Side-chain swaps in a minibinder against an Acetobacter DUF4440 protein

The target was a DUF4440 domain-containing protein from Acetobacter, possibly just one domain of it. Its site combined a largely nonpolar helical stretch with neighbouring strands and loops bearing several arginines.

Target sequence: MTDPKSAASAEIVELHVLLQNWFCGEGTSDPQALLEHFTPDFRMVGAAGRPIGRDAFAGVLPSLYGSRPGLVMKIHDVNIQASVGNSLLVTYREEQTQGDTRTERWSGVLLVPDSTGEKLLWNYLQETFLP

Starting binder, 85 residues: QKKYRKLSEKEIDKFAEDMVNVIEDIAKEKGVNLGDLSDEEVEEAMMKHFKSGKKFLRSQGYEVDFEIFKKFFTKHFKERVEELQ

The predicted pose of the binder on its target:
């Protein structure tokens, strides 16, 4: 039995490897490889502080492929903040570098089990830039 | 041969607003304010992301009217730029 923090960390890191490759234009260009990690009703509040629904989020993915060459994403400080049934509220810090640019954000995600119980899917995400 | 459900004006309004929000998020990732984008840059971003979004929505069985989208996108974008000043 995989402990929840290990499972959440693995999923968060795995998705960010896929996202990093996507933005770098490396690996698969099939948006389903990313979208299968998200629930059909996924929604988020981006780091700019505005809500984004699934259709807009999913819809822009192809136009973002290869748009940030040299992007590096690193995940730190993954912590389970709450459990509600089999769902996990998780926070983590994300460091992004690209050339001379560096950003950091704290993110909160609601991860829910898929129908098999073997994977964690992204249901809600909120990101906040660090100063 | 394919049949698509046309999104209502309310659904397109929501989609257009979300798209402005996505573009703002992308701009903030680059340290760029929306108000600093030229008209050409805005048009290019709108067209690029709309084409991608339309393709996604069609894959889900939905059709989105561009002229209705552009009307709402333009409205939301202008309101956002004014809000940020």
């Amino acid at each position: 039995m995989t402990d929840p923090k290990s499972a959440a960390s693995a999923e968060i890191v795995e998705l960010h490897v896929l996202l990093q490759n996507w933005f770098c234009g490396e690996g698969t260009s099939d948006p389903q490889a990313l979208l299968e990690h998200f629930t059909p009703d996924f929604r988020m509040v981006g780091a700019a502080g505005r809500p984004i629904g699934r259709d807009a989020f999913a819809g822009v993915l192809p136009s973002l492929y290869g748009s940030r060459p040299g992007l590096v994403m690193k995940i730190h400080d993954v912590n389970i903040q709450a459990s509600v049934g089999n769902s996990l509220l998780v926070t983590y810090r994300e460091e992004q570098t690209q050339g001379d640019t560096r950003t950091e954000r704290w993110s909160g995600v609601l991860l829910v089990p898929d129908s098999t119980g073997e994977k964690l899917l992204w249901n809600y995400l909120q990101e906040t830039f660090l100063p | 041969q394919k049949k698509y459900r046309k999104l209502s004006e309310k659904e397109i309004d929501k989609f257009a607003e979300d798209m402005v929000n996505v573009i703002e998020d992308i701009a903030k990732e680059k340290g760029v304010n929306l108000g600093d984008l030229s008209d050409e840059e805005v048009e290019e971003a709108m067209m690029k992301h709309f084409k991608s979004g339309k393709k996604f929505l069609r894959s889900q069985g939905y059709e989105v009217d561009f002229e209705i989208f552009k009307k709402f996108f333009t409205k939301h974008f202008k309101e956002r730029v004014e809000e940020l000043q």

All structures here, and every gain, loss or tie in binding, were computed rather than measured. Each candidate was built on the baseline, the best design so far, and compared with it. Swaps always refer to the binder.

1. D25S+F56L left the binder likely far looser than the baseline. In the first helix, Asp25 had hydrogen-bonded to the backbone of target Ala47 and Ala48. In the second, Phe56 had rested on target Asp55, Ala58 and Gly59. No reliable bound structure emerged, so the new contacts were unknown.

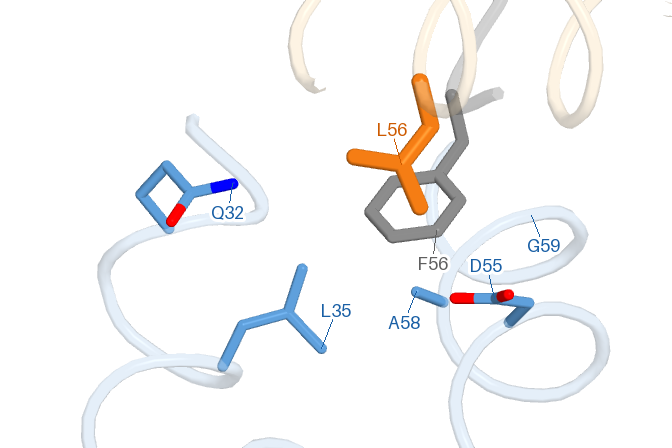
F56L near target Asp55, Ala58 and Gly59, with the old side chain gray, the new one orange and target residues blue. Dashes in these pictures mark polar contacts in a single prediction; the text follows the consensus of the predictions, so the two can differ.

2. As for D25Q+F56Y, the binder was predicted to bind better. Gln25 kept the backbone hydrogen bonds while removing a negative charge beside target Glu127, plausibly easing repulsion. Tyr56 preserved the aromatic packing. Neither swap could be credited alone, and both entered the baseline.

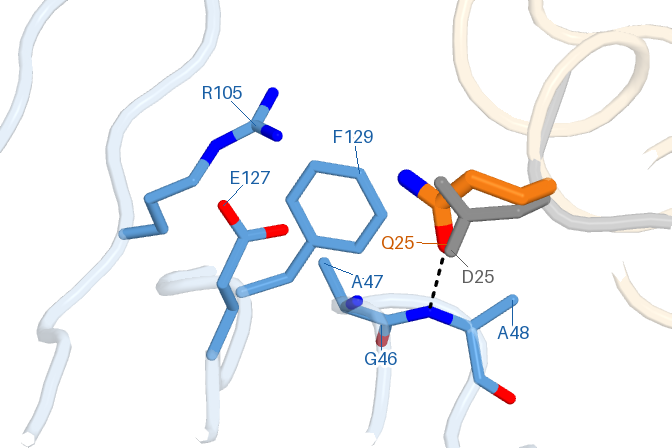
D25Q beside target Ala47, Ala48 and Glu127.

3. H49Y+S52L amounted to a large predicted downgrade. Tyr49 still touched target Val60 but lost the histidine's hydrogen bond to target Ser63. Leu52 traded a hydrogen bond to target Gly59 for packing on Pro62 and Ser63. Binder Gly53 also lost its backbone bond to target Gly59, suggesting that the added bulk displaced the second helix.

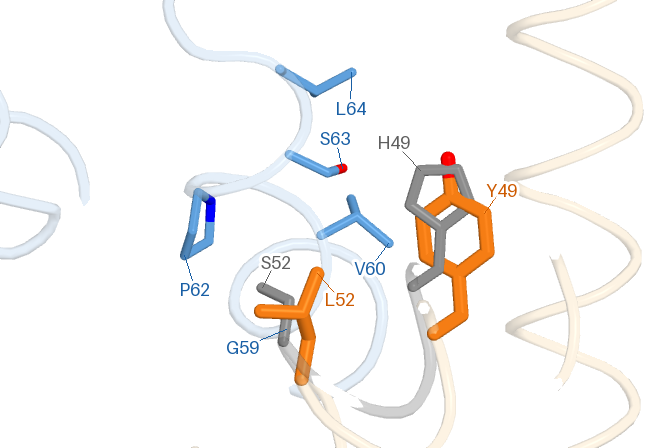
H49Y and S52L near target Gly59, Val60, Pro62 and Ser63.

4. Put simply, R80P+E83D was expected to make the binder stick much less tightly. Both third-helix positions had met target Arg50. Pro80 hardly reached it, and the shorter Asp83 lost the glutamate's salt bridge. Proline may also have disturbed the helix.

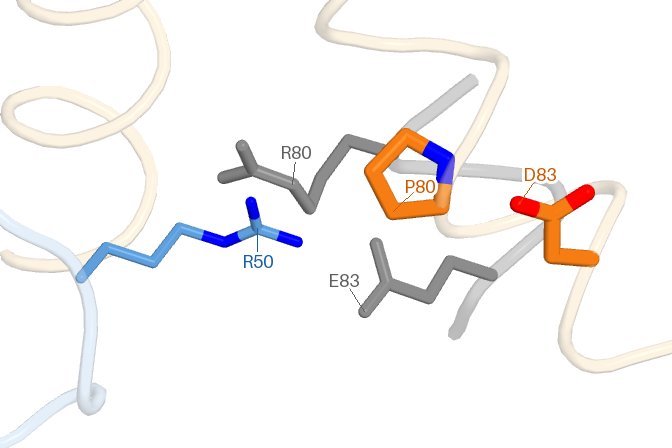
R80P and E83D with target Arg50.

5. The K14N+K28E candidate was judged about equal to the baseline in predicted binding. Lys14 had only grazed target Gly53, and Asn14 made no lasting contact. Glu28 stayed on target Ala48 but left Phe129. These lysine contacts seemed dispensable, though the baseline was retained.

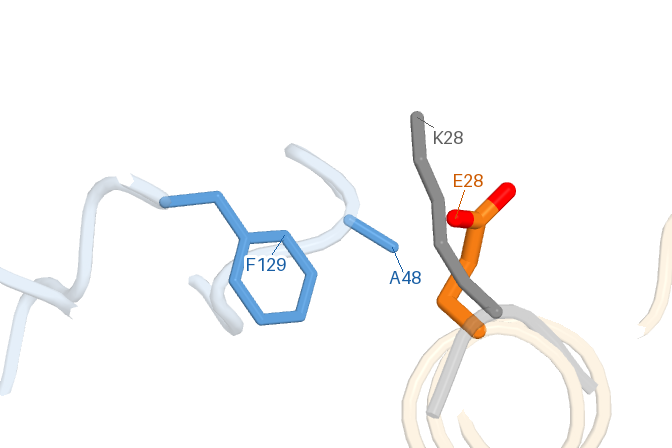
K28E near target Ala48 and Phe129.

6. The modelled consequence of K14R+Q25P was greatly weakened binding. Arg14 brought positive charge against target Arg43. Pro25, which cannot donate hydrogen bonds, gave up those to target Ala47 and Ala48 and might have bent the first helix. A new salt bridge from binder Asp18 to target Arg43 apparently did not compensate.

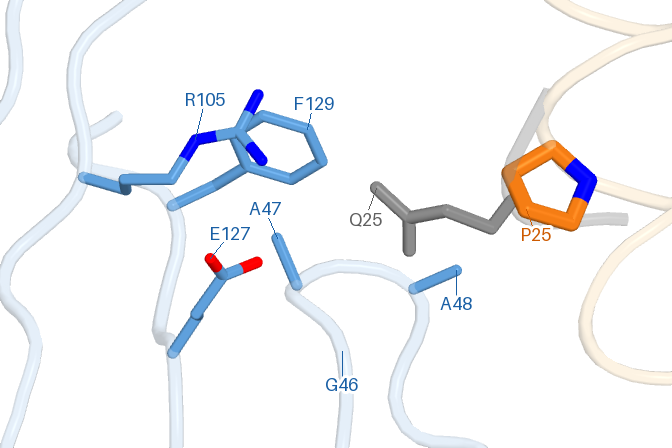
Q25P beside target Gly46, Ala47 and Ala48.

7. D18E+E24Q left the binder likely much looser. The longer Glu18 left target Ala56 and formed a salt bridge with Arg43, keeping its contacts with Ile52 and Gly53. Neutral Gln24 touched target Ala48 but lost the salt bridge to Arg50, a plausible source of the decline.

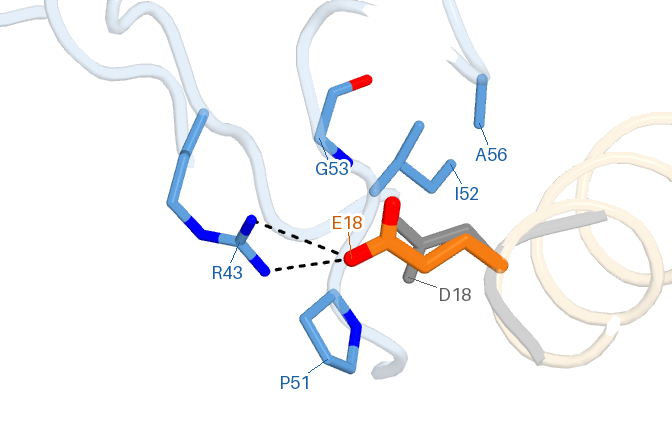
D18E among target Arg43, Ile52, Gly53 and Ala56.

8. With D18E+H49Q, the binder ended up with better predicted binding. Glu18 again reached target Arg43, this time with binder Glu24 intact. Gln49 left target Val60 but kept the hydrogen bond to Ser63, while binder Phe15 and Met19 both gained packing on target Gly59. The contrast with candidate 7 suggested that E24Q had been costly, though it did not separate the present swaps. Both joined the baseline.

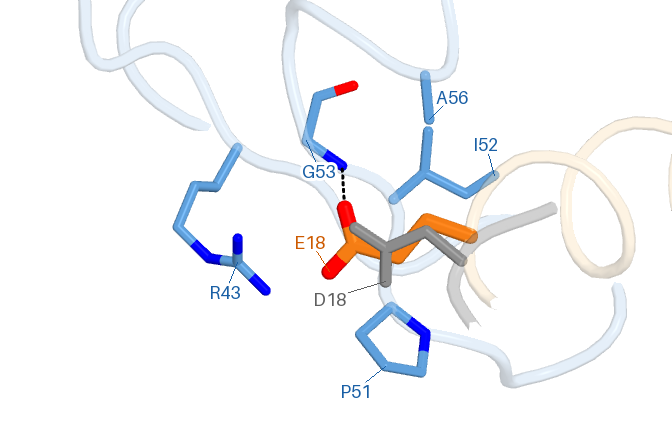
D18E with target Arg43, Ile52 and Gly53.

9. V22F+E29D came out as a roughly neutral change in predicted binding. Phe22 extended the valine's packing on target Ile52 and Val60 to Phe57 and Leu64. Asp29 kept the salt bridge to target Arg105, but exchanged the one to Arg68 for hydrogen bonds with that residue and Thr103. Lost contacts at binder Asn21, Glu24 and Gln25 may have offset any gain, and the baseline stood.

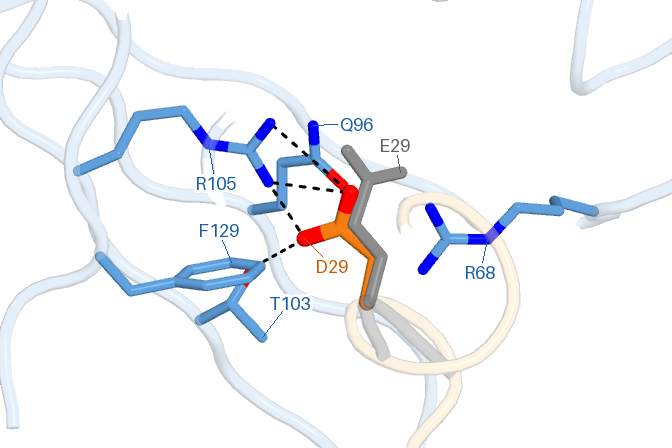
D29 from the E29D swap near target Arg68, Thr103 and Arg105.

10. In short, I23L+Y56E was predicted to loosen the binder's grip considerably. Position 23 had no stable target contact before or after. In this baseline Tyr56 packed on target Asp55 and hydrogen-bonded to it. Glu56 did neither, keeping only target Ala58 and Gly59. An acid probably made a poor substitute for a ring beside an aspartate.

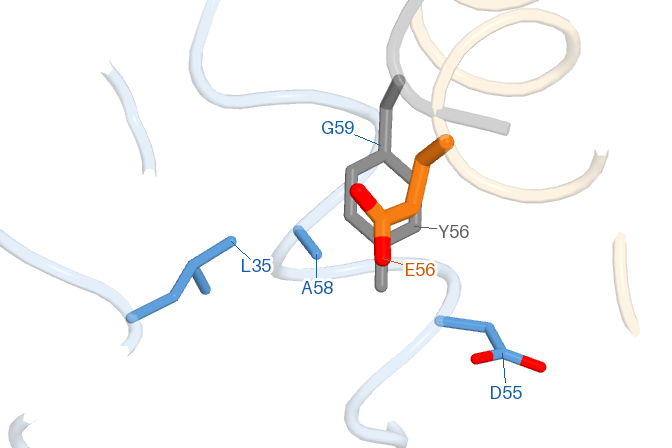
Y56E near target Asp55, Ala58 and Gly59.

11. The E18D+E24M candidate was judged worse in predicted binding. Asp18 rested on target Ala56, losing Arg43, Ile52 and Gly53. Met24 abandoned target Ala48 and Arg50. Each swap removed a salt bridge, so either could have been responsible.

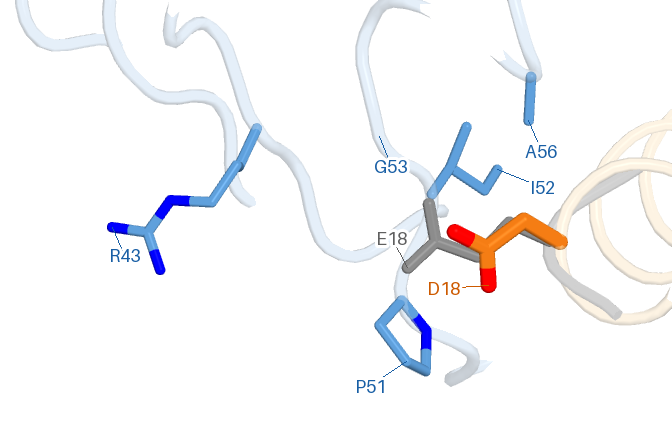
E18D among target Arg43, Ile52, Gly53 and Ala56.

12. The computed consequence of V22Y+K30T was essentially preserved binding. Like phenylalanine, Tyr22 reached target Phe57 and Leu64, with the same losses at binder Asn21, Glu24 and Gln25. Thr30 touched target Arg68 as the lysine had. There seemed to be room for a ring at 22 without a net benefit, and neither swap was kept.

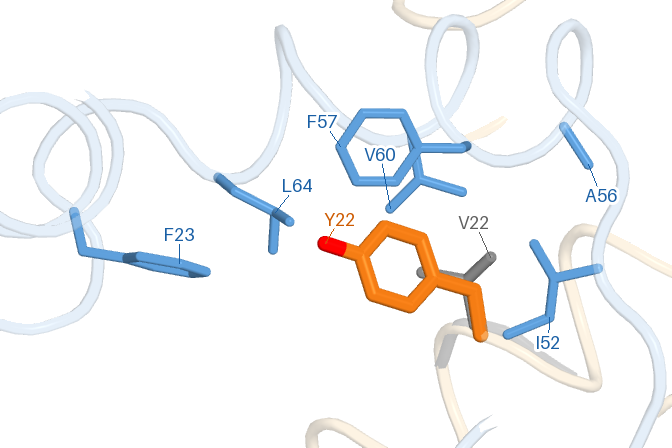
V22Y among target Ile52, Phe57, Val60 and Leu64.

13. F15N+Q49L left the binder likely far looser. Phe15 had covered target Asp55, Ala56 and Gly59, whereas the small, polar Asn15 merely brushed the first two. Leu49 packed on target Val60 but could not hydrogen-bond to Ser63. Like candidate 3, this paired loss of that bond with a second disruption, leaving its own value uncertain.

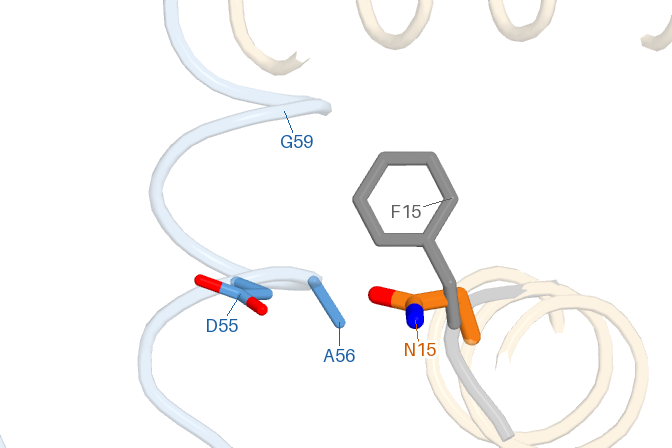
F15N near target Asp55, Ala56 and Gly59.

14. As for V22A+Q25E, predicted binding ended up worse. Ala22 retained target Val60 but fell short of Ile52. Glu25 kept the bonds to the target's backbone, yet replaced the hydrogen bond that Gln25 made to target Glu127 in this baseline with a like-charge encounter. Reduced packing and renewed repulsion were both plausible causes.

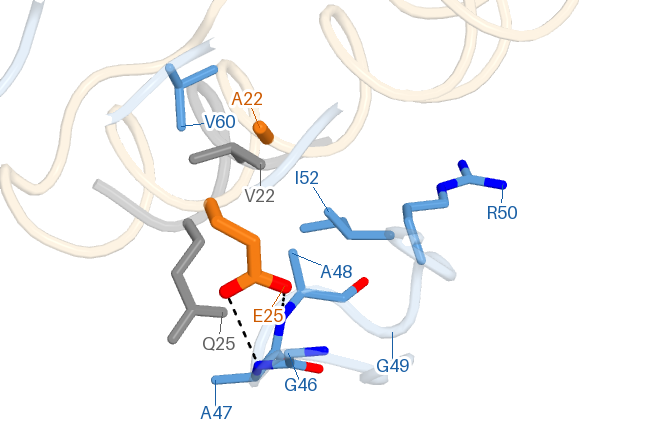
V22A and Q25E near target Ala47, Ala48, Ile52 and Val60.

15. Q25F+R80Q amounted to a steep downgrade in modelled binding. Phe25 lay against target Gly46, Ala48 and Ile52 but made none of the glutamine's hydrogen bonds. Gln80 still touched target Arg50 and removed a like-charge pairing, which pointed toward position 25 as the likelier problem.

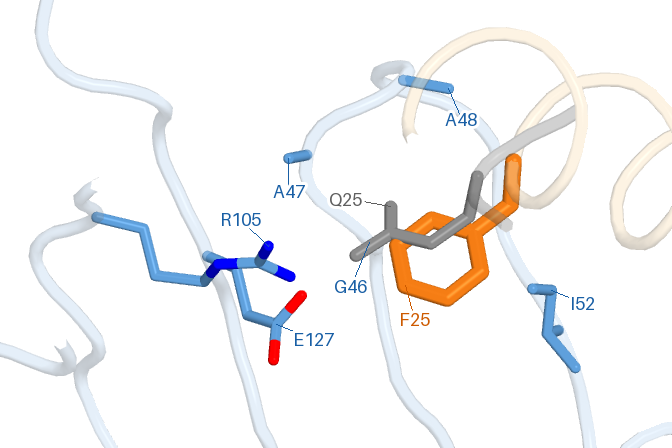
Q25F near target Gly46, Ala48, Ile52 and Glu127.

16. Put simply, E29D+S52G was expected to leave the binder sticking about as before. Asp29 again held target Arg105 by a salt bridge and Arg68 by a backbone hydrogen bond. Gly52 surrendered the serine's hydrogen bonds to target Gly59, Val60 and Ser63, so small size may have mattered more there than those bonds. The baseline remained.

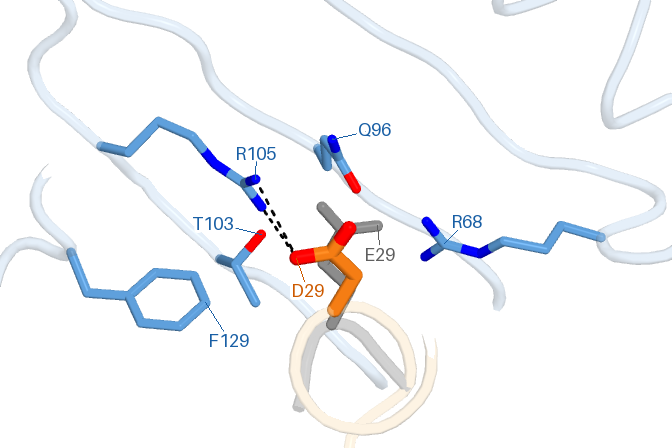
E29D with target Arg68 and Arg105.

17. The Q25D+E29L candidate was judged far worse in predicted binding and gave no trustworthy bound structure. Asp25 restored an acid at the position facing target Glu127, and Leu29 removed the charge that had paired with target Arg68 and Arg105. Since the starting binder had tolerated Asp25, that swap alone seemed an incomplete explanation.

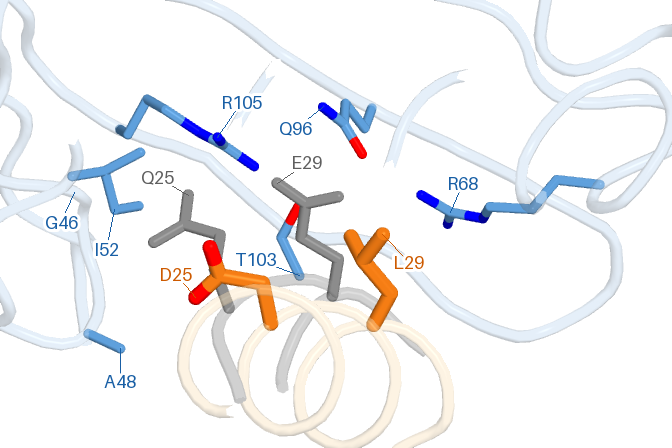
Q25D and E29L laid onto the baseline's pose, near target Ala48, Arg68 and Arg105.

18. The predicted consequence of Y62K+R80V was little change in binding. In a binder loop, Lys62 formed a salt bridge to target Asp55 where the tyrosine had made no lasting contact. Val80 scarcely touched target Arg50. Arg80 thus appeared replaceable, suggesting that candidate 4 had suffered from proline itself or from shortening Glu83. Neither swap was adopted.

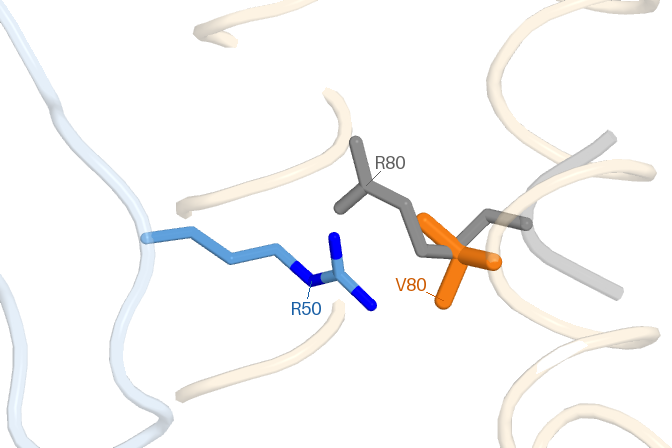
R80V with target Arg50.

The best design was candidate 8, which carried D18E+D25Q+H49Q+F56Y. It had a confidently modelled interface and was predicted to bind better than the starting binder.

Final binder: QKKYRKLSEKEIDKFAEEMVNVIEQIAKEKGVNLGDLSDEEVEEAMMKQFKSGKKYLRSQGYEVDFEIFKKFFTKHFKERVEELQ

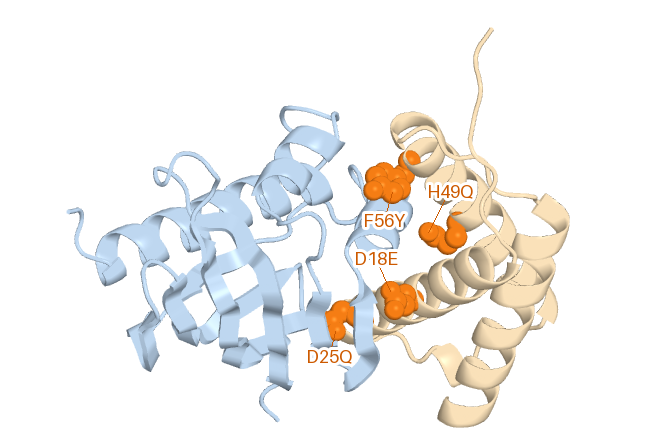
The final complex, with the target pale blue, the binder pale orange and side chains that differ from the start as orange spheres.

Because swaps came in pairs, the lessons for single positions were inferences. Along the binder's first helix, the predictions favored acids facing the target's arginines: glutamate at 18 for Arg43, glutamate at 24 for Arg50, and glutamate or aspartate at 29 for Arg105. Binder Glu83 supplied another partner for target Arg50. At binder position 25 they favored glutamine, a neutral side chain able to hydrogen-bond to the backbone of target Ala47 and Ala48 without repelling Glu127.

Over the target's helical stretch, the predictions favored aromatic rings at binder positions 15 and 56, Met19 left in place, and a hydrophobic residue at least as large as valine at 22. They also favored a partner for target Ser63 at binder position 49, such as glutamine, and a small residue at 52. They disfavored proline in the contacting helices, bulk at 52, acids at 25 or 56, and trading salt bridges or hydrogen bonds for nonpolar packing at 24, 25 or 49.